# Reading a minibinder interface on a DUF3077 protein

The starting design is a 64-residue minibinder that lays two helices against a largely helical surface of its target, a DUF3077 domain-containing protein from Dyella solisilvae. All structures and binding effects described here come from computation, and none has been measured in a laboratory.

Target sequence: MQTERTHPVSHALVVARACAELALEAETEGSFARPLAASLSVAASDAAGRLKAFLSTHGDTISPDLVHRSFQAQSDLAAIAQFAGLVLTYTSTPRDGSYLAKIVRHTANHAVECLSRVEEVCNL

Starting binder: SEEIEQEIFANKRLLGVVERVIKGFEEELKEEEGEEKETTKKILALLRTIKKEIEEKIAYYESL

Computed backbone of the complex, before any changes:
Amino acid sequence: MQTERTHPVSHALVVARACAELALEAETEGSFARPLAASLSVAASDAAGRLKAFLSTHGDTISPDLVHRSFQAQSDLAAIAQFAGLVLTYTSTPRDGSYLAKIVRHTANHAVECLSRVEEVCNL
Amino acid sequence: SEEIEQEIFANKRLLGVVERVIKGFEEELKEEEGEEKETTKKILALLRTIKKEIEEKIAYYESL
Repeated sequence: MQTERTHPVSHALVVARACAELALEAETEGSFARPLAASLSVAASDAAGRLKAFLSTHGDTISPDLVHRSFQAQSDLAAIAQFAGLVLTYTSTPRDGSYLAKIVRHTANHAVECLSRVEEVCNL
Repeated sequence: SEEIEQEIFANKRLLGVVERVIKGFEEELKEEEGEEKETTKKILALLRTIKKEIEEKIAYYESL
């Protein structure tokens, strides 16, 4: 039975945290596996899209500061999708993948910071 | 040309994220030594390549 759909901010926060955690594992392993990168790219793109739709339809219901933070996180998630996507198109060594993983982790950590604030203030 | 302007906007937002991430790693570089520092330099080189590619894409779209 299908569960109730999570708020776009909460969903994006879960995705951003997962990106940070899985990117850290890839850094530790010294490589960024292509199936993992593909999964992260898709998830981040989806979360960015849902957050964009939320801002378009409900952005005038929250404070400008929370709108700004949500836009920053949406930009971060879109960037994560691009960074992870580079793993799929680069003819690079495993070490280049770990560099991309570290970039993903740092970008995801910023998104988590932004989205945690929004979730807290909005009581989500 | 609405589509072109949307591409310019999206790429400028991506560029902003890349620039913020570069600045973060540049700050880390100041505190690092040895192998950590060399790794961060390589990450910065990759980010600067990505930045240049985004800037070239923006310039291409703006020329249309």

On the binder's first helix, Arg13, Leu14, Val17 and Val18 cover the target from Phe71 to Phe83, while Arg20 and Phe25 reach target residues including Asp76, His106 and His110. On the second helix, Lys42, Ile43, Leu46, Leu47 and Ile50 meet the target around Leu86, Tyr99, Leu100 and Ile103.

Every change is made in the binder, and each variant is compared with the running best, initially the starting design.

## Leu47Met

Leu47, on the second helix, rests against target Ile103. Does Leu47Met leave binding intact?

Prediction: No, it impairs binding. Methionine still reaches Ile103, so the contacts alone do not explain the loss. Its more flexible chain may cost more to hold in place.

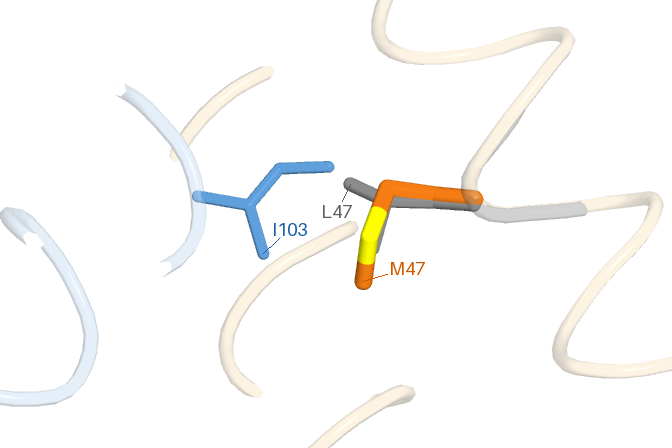
Leu47Met beside target Ile103, with the old side chain gray, the new one orange and target residues blue. The close-ups each come from a single predicted structure, whose polar contacts are dashed; the text goes by what most predictions agree on, which may be fewer bonds.

## Val17Tyr

Val17, on the first helix, sits against target Ser75 and Ala79. In which direction does Val17Tyr shift predicted affinity?

Prediction: Downward, and steeply. The variant cannot be placed on the target with confidence. Small target side chains let the helices approach closely here, probably leaving no room for a tyrosine ring.

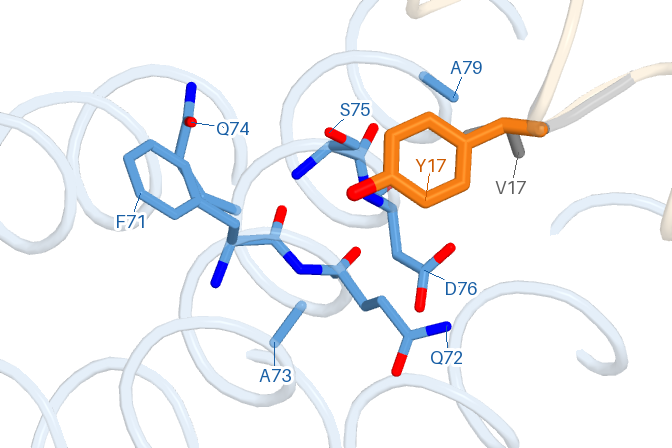
Val17Tyr laid onto the earlier design's pose, with target Phe71 through Asp76 and Ala79.

## Phe25Leu

Phe25, on the first helix, lies against target Lys102 and His106. Claim: the Phe25Leu variant and the running best bind about equally in the model. True or false?

Prediction: False; the variant binds far worse. Leucine keeps His106 but loses Lys102, and a new contact between binder Leu14 and target Phe83 does not compensate. The flat ring seems to span a surface that leucine cannot.

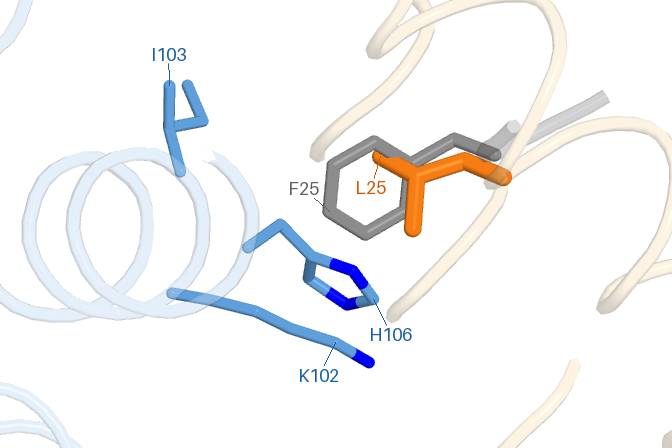
Phe25Leu with target Lys102, Ile103 and His106.

## Val18Phe

Val18, on the first helix, touches target Phe83. Does modelled binding get worse or better with Val18Phe?

Prediction: Much worse, most likely. No reliable bound arrangement emerges. Aromatic rings can pair well, but only with room to do so, and this space may be sized for valine.

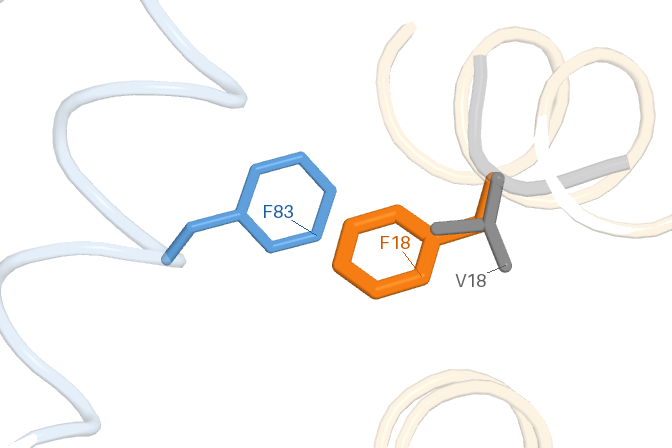
Val18Phe with target Phe83.

## Phe25Ser

Phe25Ser puts a small polar group in place of the ring that meets target Lys102 and His106. Does binding survive intact?

Prediction: No, it is severely impaired, and the binder's placement becomes uncertain. Serine offers even less nonpolar surface than leucine, which supports the idea that this site needs broad coverage.

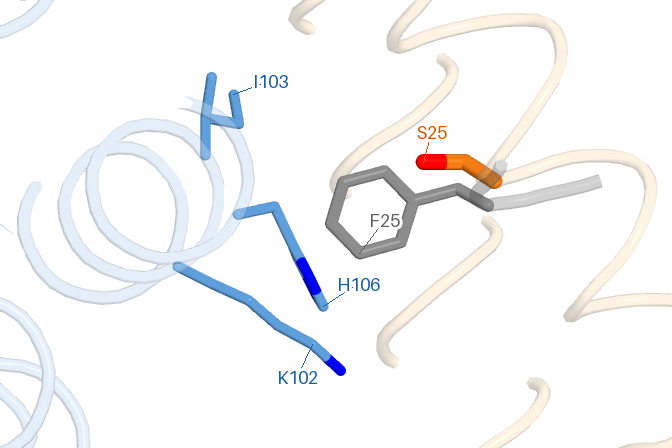
Phe25Ser with target Lys102, Ile103 and His106.

## Ile50Gln

Ile50, on the second helix, contacts target Leu86. Which way does Ile50Gln move the expected affinity?

Prediction: Neither way; affinity is likely about unchanged. Glutamine keeps Leu86 and hydrogen-bonds to target Tyr90, while binder Leu47 picks up target Phe83. These gains may offset the loss of hydrophobic character. The change is not carried forward.

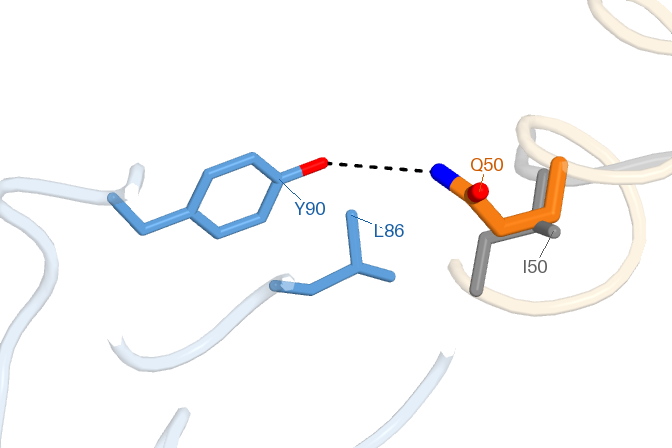
Ile50Gln with target Leu86 and Tyr90.

## Phe25Gln and Leu47Phe

Phe25 covers target Lys102 and His106, and Leu47 meets target Ile103. Claim: with Phe25Gln and Leu47Phe together, computed binding stays about equal. True or false?

Prediction: False; the variant binds much worse and has no dependable position on the target. Earlier results suggest that losing the ring at 25 could be enough, so Leu47Phe cannot be judged separately.

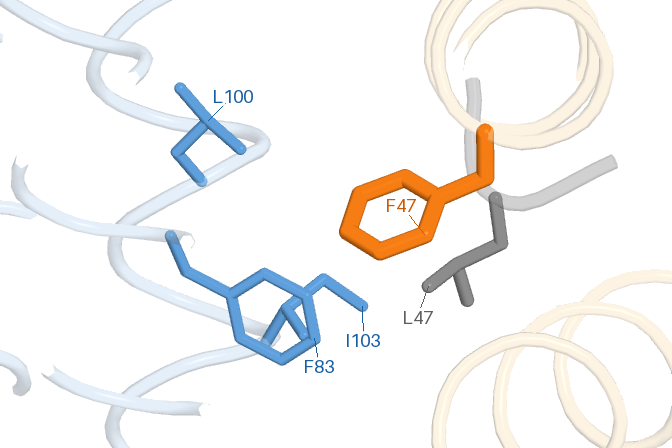
Leu47Phe with target Phe83, Leu100 and Ile103.

## Arg13His and Lys42Trp

Arg13, on the first helix, leans on target Phe71 and hydrogen-bonds to Gln74 and Ser75. Lys42, on the second, touches target Tyr99 and lies near the similarly charged Arg95. Is predicted binding worse or better with Arg13His and Lys42Trp?

Prediction: Worse, most likely. Histidine keeps Phe71 but loses the hydrogen bonds, while tryptophan keeps Tyr99 and removes the charge pairing. The lost bonds or the added bulk could be responsible.

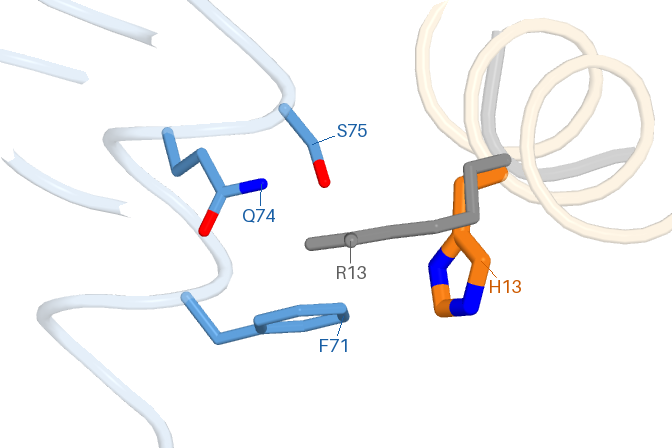
Arg13His with target Phe71, Gln74 and Ser75.

## Ile43Val and Leu47Val

Ile43, on the second helix, nestles among target Tyr99, Lys102 and Ile103, and Leu47 also touches Ile103. Do Ile43Val and Leu47Val together leave binding intact?

Prediction: Yes, essentially untouched. The valines keep the same partners. Elsewhere, binder Phe25 gains target Ile103, binder Leu46 gains target Tyr99, and binder Glu28 hydrogen-bonds to target His106. The interface may settle around the smaller side chains. The running best stays as it is.

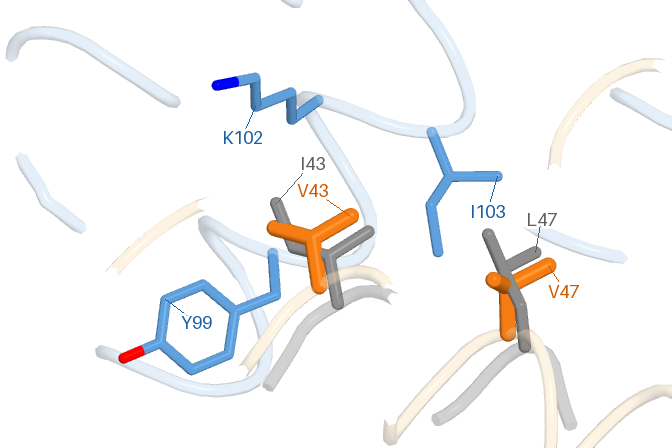
Ile43Val and Leu47Val with target Tyr99, Lys102 and Ile103.

## Lys42Gly

Lys42 lies against target Tyr99, with its positive charge close to target Arg95. In which direction does Lys42Gly shift computed affinity?

Prediction: Upward; affinity likely rises. Glycine only grazes Tyr99, but the like charges no longer meet. Relief of that repulsion plausibly outweighs the lost packing and glycine's usual cost to a helix. Tryptophan also removed the charge, but came with a second change. Lys42Gly is carried forward.

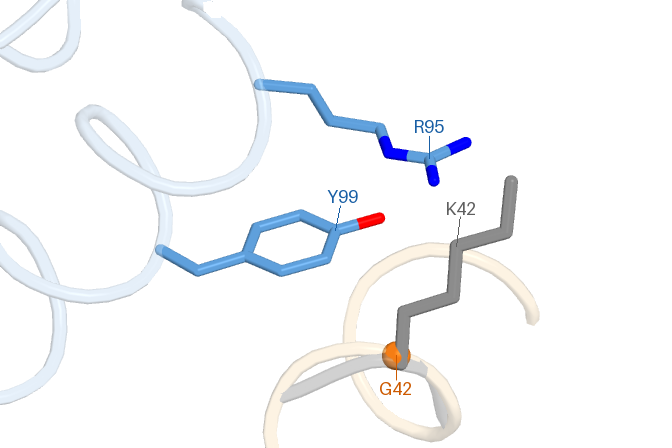
Lys42Gly with target Arg95 and Tyr99.

## Val17Ile and Phe25Met

Val17 faces target Ser75 and Ala79, and Phe25 faces target Lys102 and His106. Claim: a variant with Val17Ile and Phe25Met matches the running best in predicted binding. True or false?

Prediction: False; it binds far worse, and the modelled complex is unreliable. Both replacements are hydrophobic, but one adds bulk at a close approach and the other removes a ring. Either could do the harm.

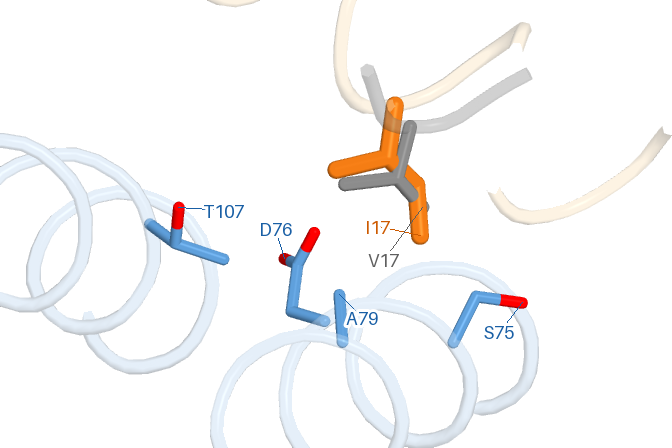
Val17Ile with target Ser75, Asp76, Ala79 and Thr107.

## Glu53Met

Glu53, on the second helix, just brushes Tyr90 in a target loop. Should binding get worse or better with Glu53Met?

Prediction: Worse, most likely. Methionine finds no lasting partner, although binder Leu46 gains target Ile103. A polar group may suit the neighborhood of the tyrosine hydroxyl, but so faint an original contact explains little.

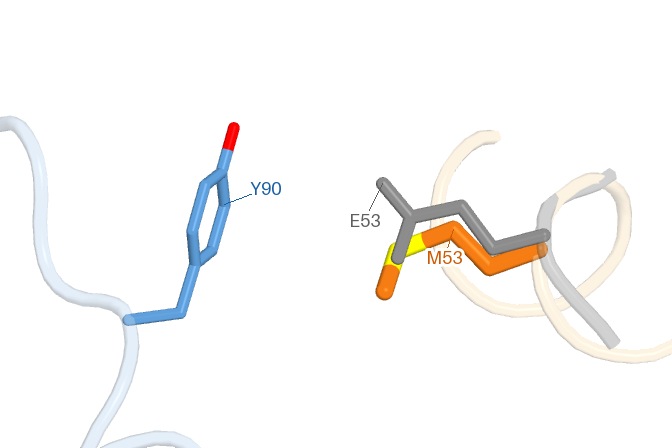
Glu53Met with target Tyr90.

## Leu14Phe

Leu14, on the first helix, rests on target Ala79 and Gln82. Does Leu14Phe leave binding intact?

Prediction: Yes, and it improves it. Phenylalanine keeps both partners and extends to target Phe83, probably burying more nonpolar surface. Binder Arg13 trades its hydrogen bond with target Ser75 for a packing contact. Leu14Phe joins Lys42Gly in the running best.

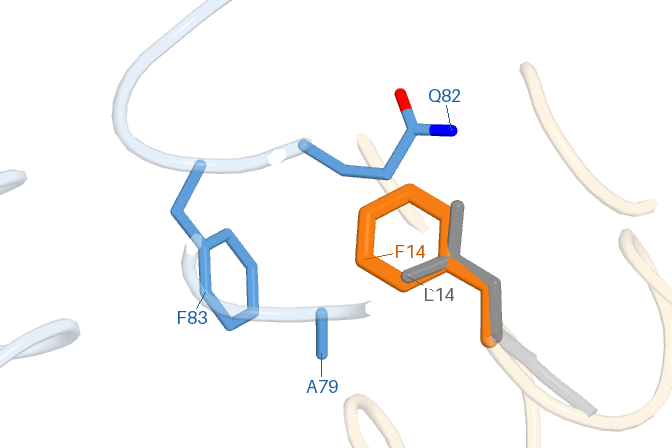
Leu14Phe with target Ala79, Gln82 and Phe83.

## Ile43Phe

Ile43 fits among target Tyr99, Lys102 and Ile103. Which way does Ile43Phe shift modelled affinity?

Prediction: Sharply downward. The binder no longer docks convincingly. Since valine was tolerated here alongside Leu47Val, the site probably accepts a smaller side chain more readily than a large, rigid one.

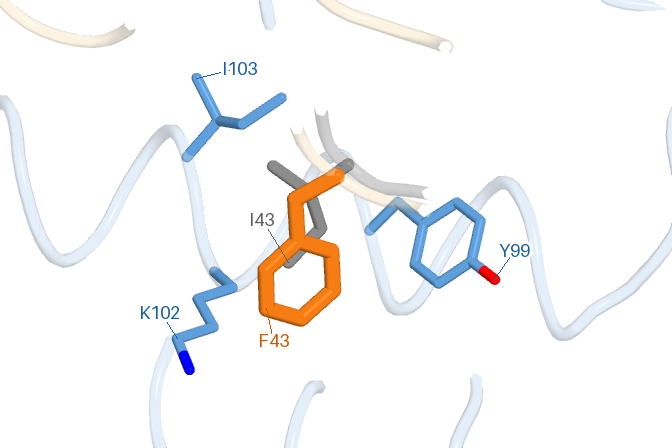
Ile43Phe with target Tyr99, Lys102 and Ile103.

## Arg20Trp and Ile50Tyr

Arg20, on the first helix, forms a salt bridge with target Asp76 and both touches and hydrogen-bonds to His110. Ile50 now contacts target Phe83 and Leu86. Claim: Arg20Trp with Ile50Tyr leaves expected binding about equal. True or false?

Prediction: False; the variant binds much worse. Tryptophan lies against target His106, Thr107 and His110 but makes neither polar interaction, and tyrosine keeps only Leu86. Binder Arg13 returns to hydrogen bonding with target Ser75. The lost salt bridge is a plausible cause, though the changes are not separated.

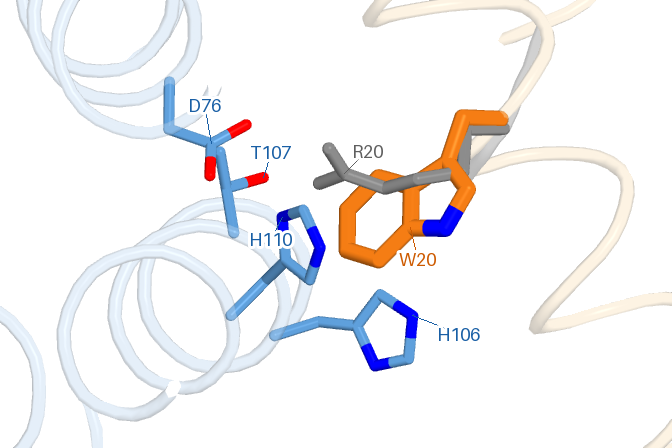
Arg20Trp with target Asp76, His106, Thr107 and His110.

## Val17Ile

On its own, Val17Ile adds a single carbon to the side chain facing target Ser75 and Ala79. Does computed binding get worse or better?

Prediction: Far worse, most likely. Isoleucine keeps both partners, binder Arg13 switches from packing to hydrogen bonding with target Ser75, and binder Leu46 gains target Tyr99. These contacts do not account for so large a drop. Taken with Val17Tyr, it suggests a strict size limit.

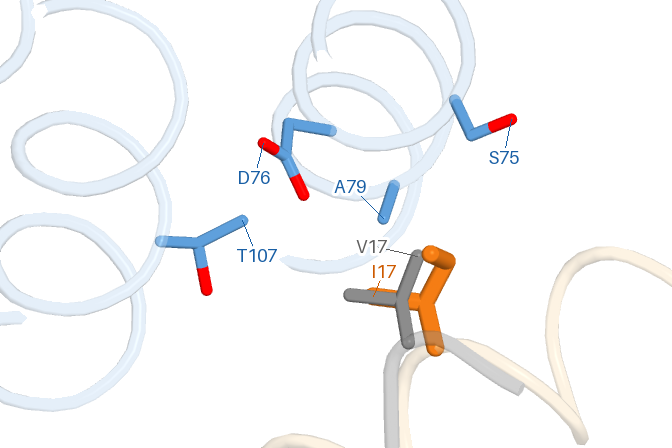
Val17Ile with target Ser75, Asp76, Ala79 and Thr107.

## Leu46Ile

Leu46, on the second helix, reaches target Leu100. Does Leu46Ile preserve binding?

Prediction: No, it weakens it. Isoleucine meets target Tyr99 and gives up Leu100. The two side chains have the same atoms, but branching nearer the backbone apparently points the bulk at a less useful partner.

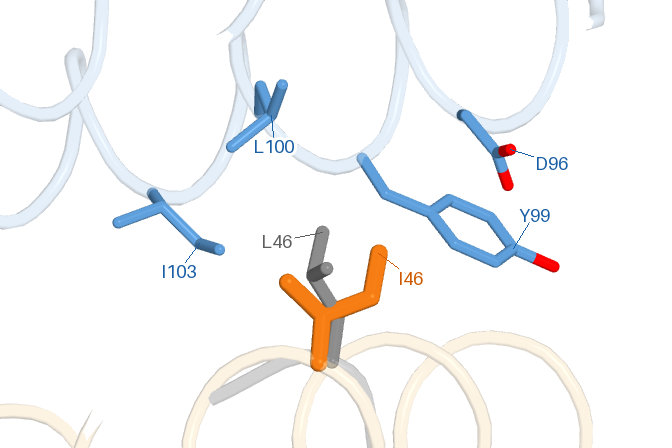
Leu46Ile with target Asp96, Tyr99, Leu100 and Ile103.

## Glu27Ala and Thr49Lys

Glu27, on the first helix, has no consistent target partner, and Thr49, on the second, only skims target Tyr90. In which direction do Glu27Ala and Thr49Lys shift predicted affinity?

Prediction: Upward; affinity likely rises. Alanine stays clear of the target and lysine still only skims Tyr90, so the contacts offer no explanation. Both residues favor helices, and the binder becomes less negative, but neither change can be credited alone. Both are carried forward.

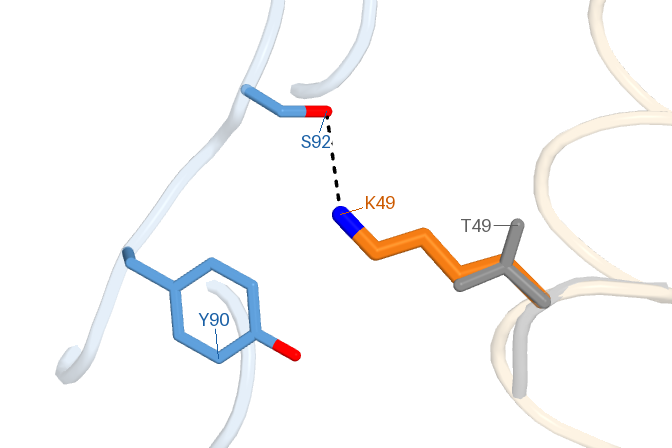
Thr49Lys with target Tyr90 and Ser92.

## Phe25Tyr

Phe25Tyr adds a hydroxyl to the ring lying against target Lys102 and His106. Claim: this variant and the running best bind about equally in the model. True or false?

Prediction: False; the variant binds worse. Tyrosine keeps His106 but exchanges packing against Lys102 for a hydrogen bond to its backbone, while binder Thr39 picks up contact with Lys102. The loss is milder than with leucine or serine, suggesting that the ring helps but sits best without a hydroxyl.

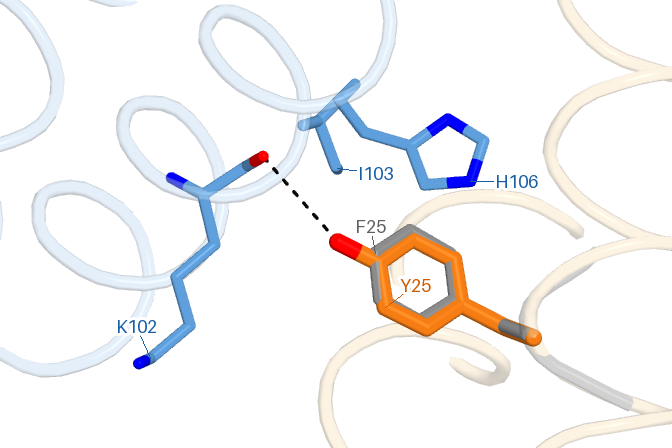
Phe25Tyr with target Lys102, Ile103 and His106.

## The resulting design

The overall best carries Leu14Phe, Glu27Ala, Lys42Gly and Thr49Lys. It is predicted to bind far better than the starting design, and its interface is modelled with confidence. In this complex, binder Arg13 rests against target Ser75, and binder Glu53 hydrogen-bonds to target Tyr90.

Final binder: SEEIEQEIFANKRFLGVVERVIKGFEAELKEEEGEEKETTKGILALLRKIKKEIEEKIAYYESL

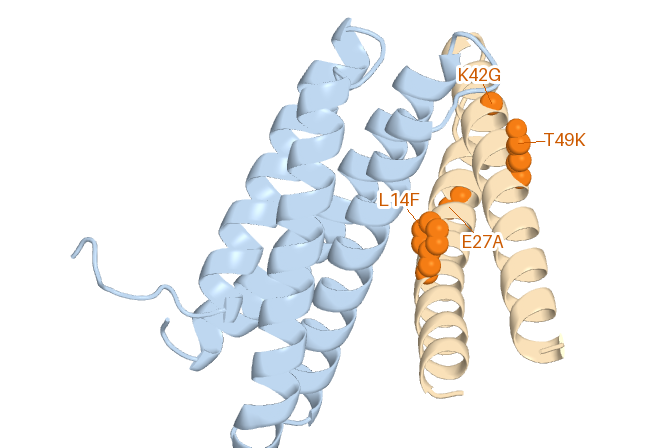
The whole final complex, with the target pale blue, the binder pale orange and side chains that differ from the start as orange spheres.

## What this target wants

On the binder's first helix, the predictions favor phenylalanine at 14, reaching target Phe83, and at 25, spanning target Lys102 and His106. Positions 17 and 18 do best with valine, facing target Ser75 and Ala79 in one case and Phe83 in the other. Arginine appears worth keeping at 20, for target Asp76 and His110, and at 13, although each was replaced only alongside another change.

On the second helix, the predictions favor compact, branched hydrophobic side chains at 43 and 47 against target Ile103, and leucine at 46 against target Leu100. Position 50 accepts isoleucine or glutamine beside target Leu86, and glutamate outperforms methionine at 53 near target Tyr90. Glycine is preferred to lysine at 42, and Ala27 with Lys49 helps as a pair.

The predictions argue against extra bulk at binder positions 17, 18 and 43, against replacing Phe25, and probably against a positive charge beside target Arg95. Most of this surface seems to reward a close match in shape, and position 14 is the clearest place where a larger side chain pays.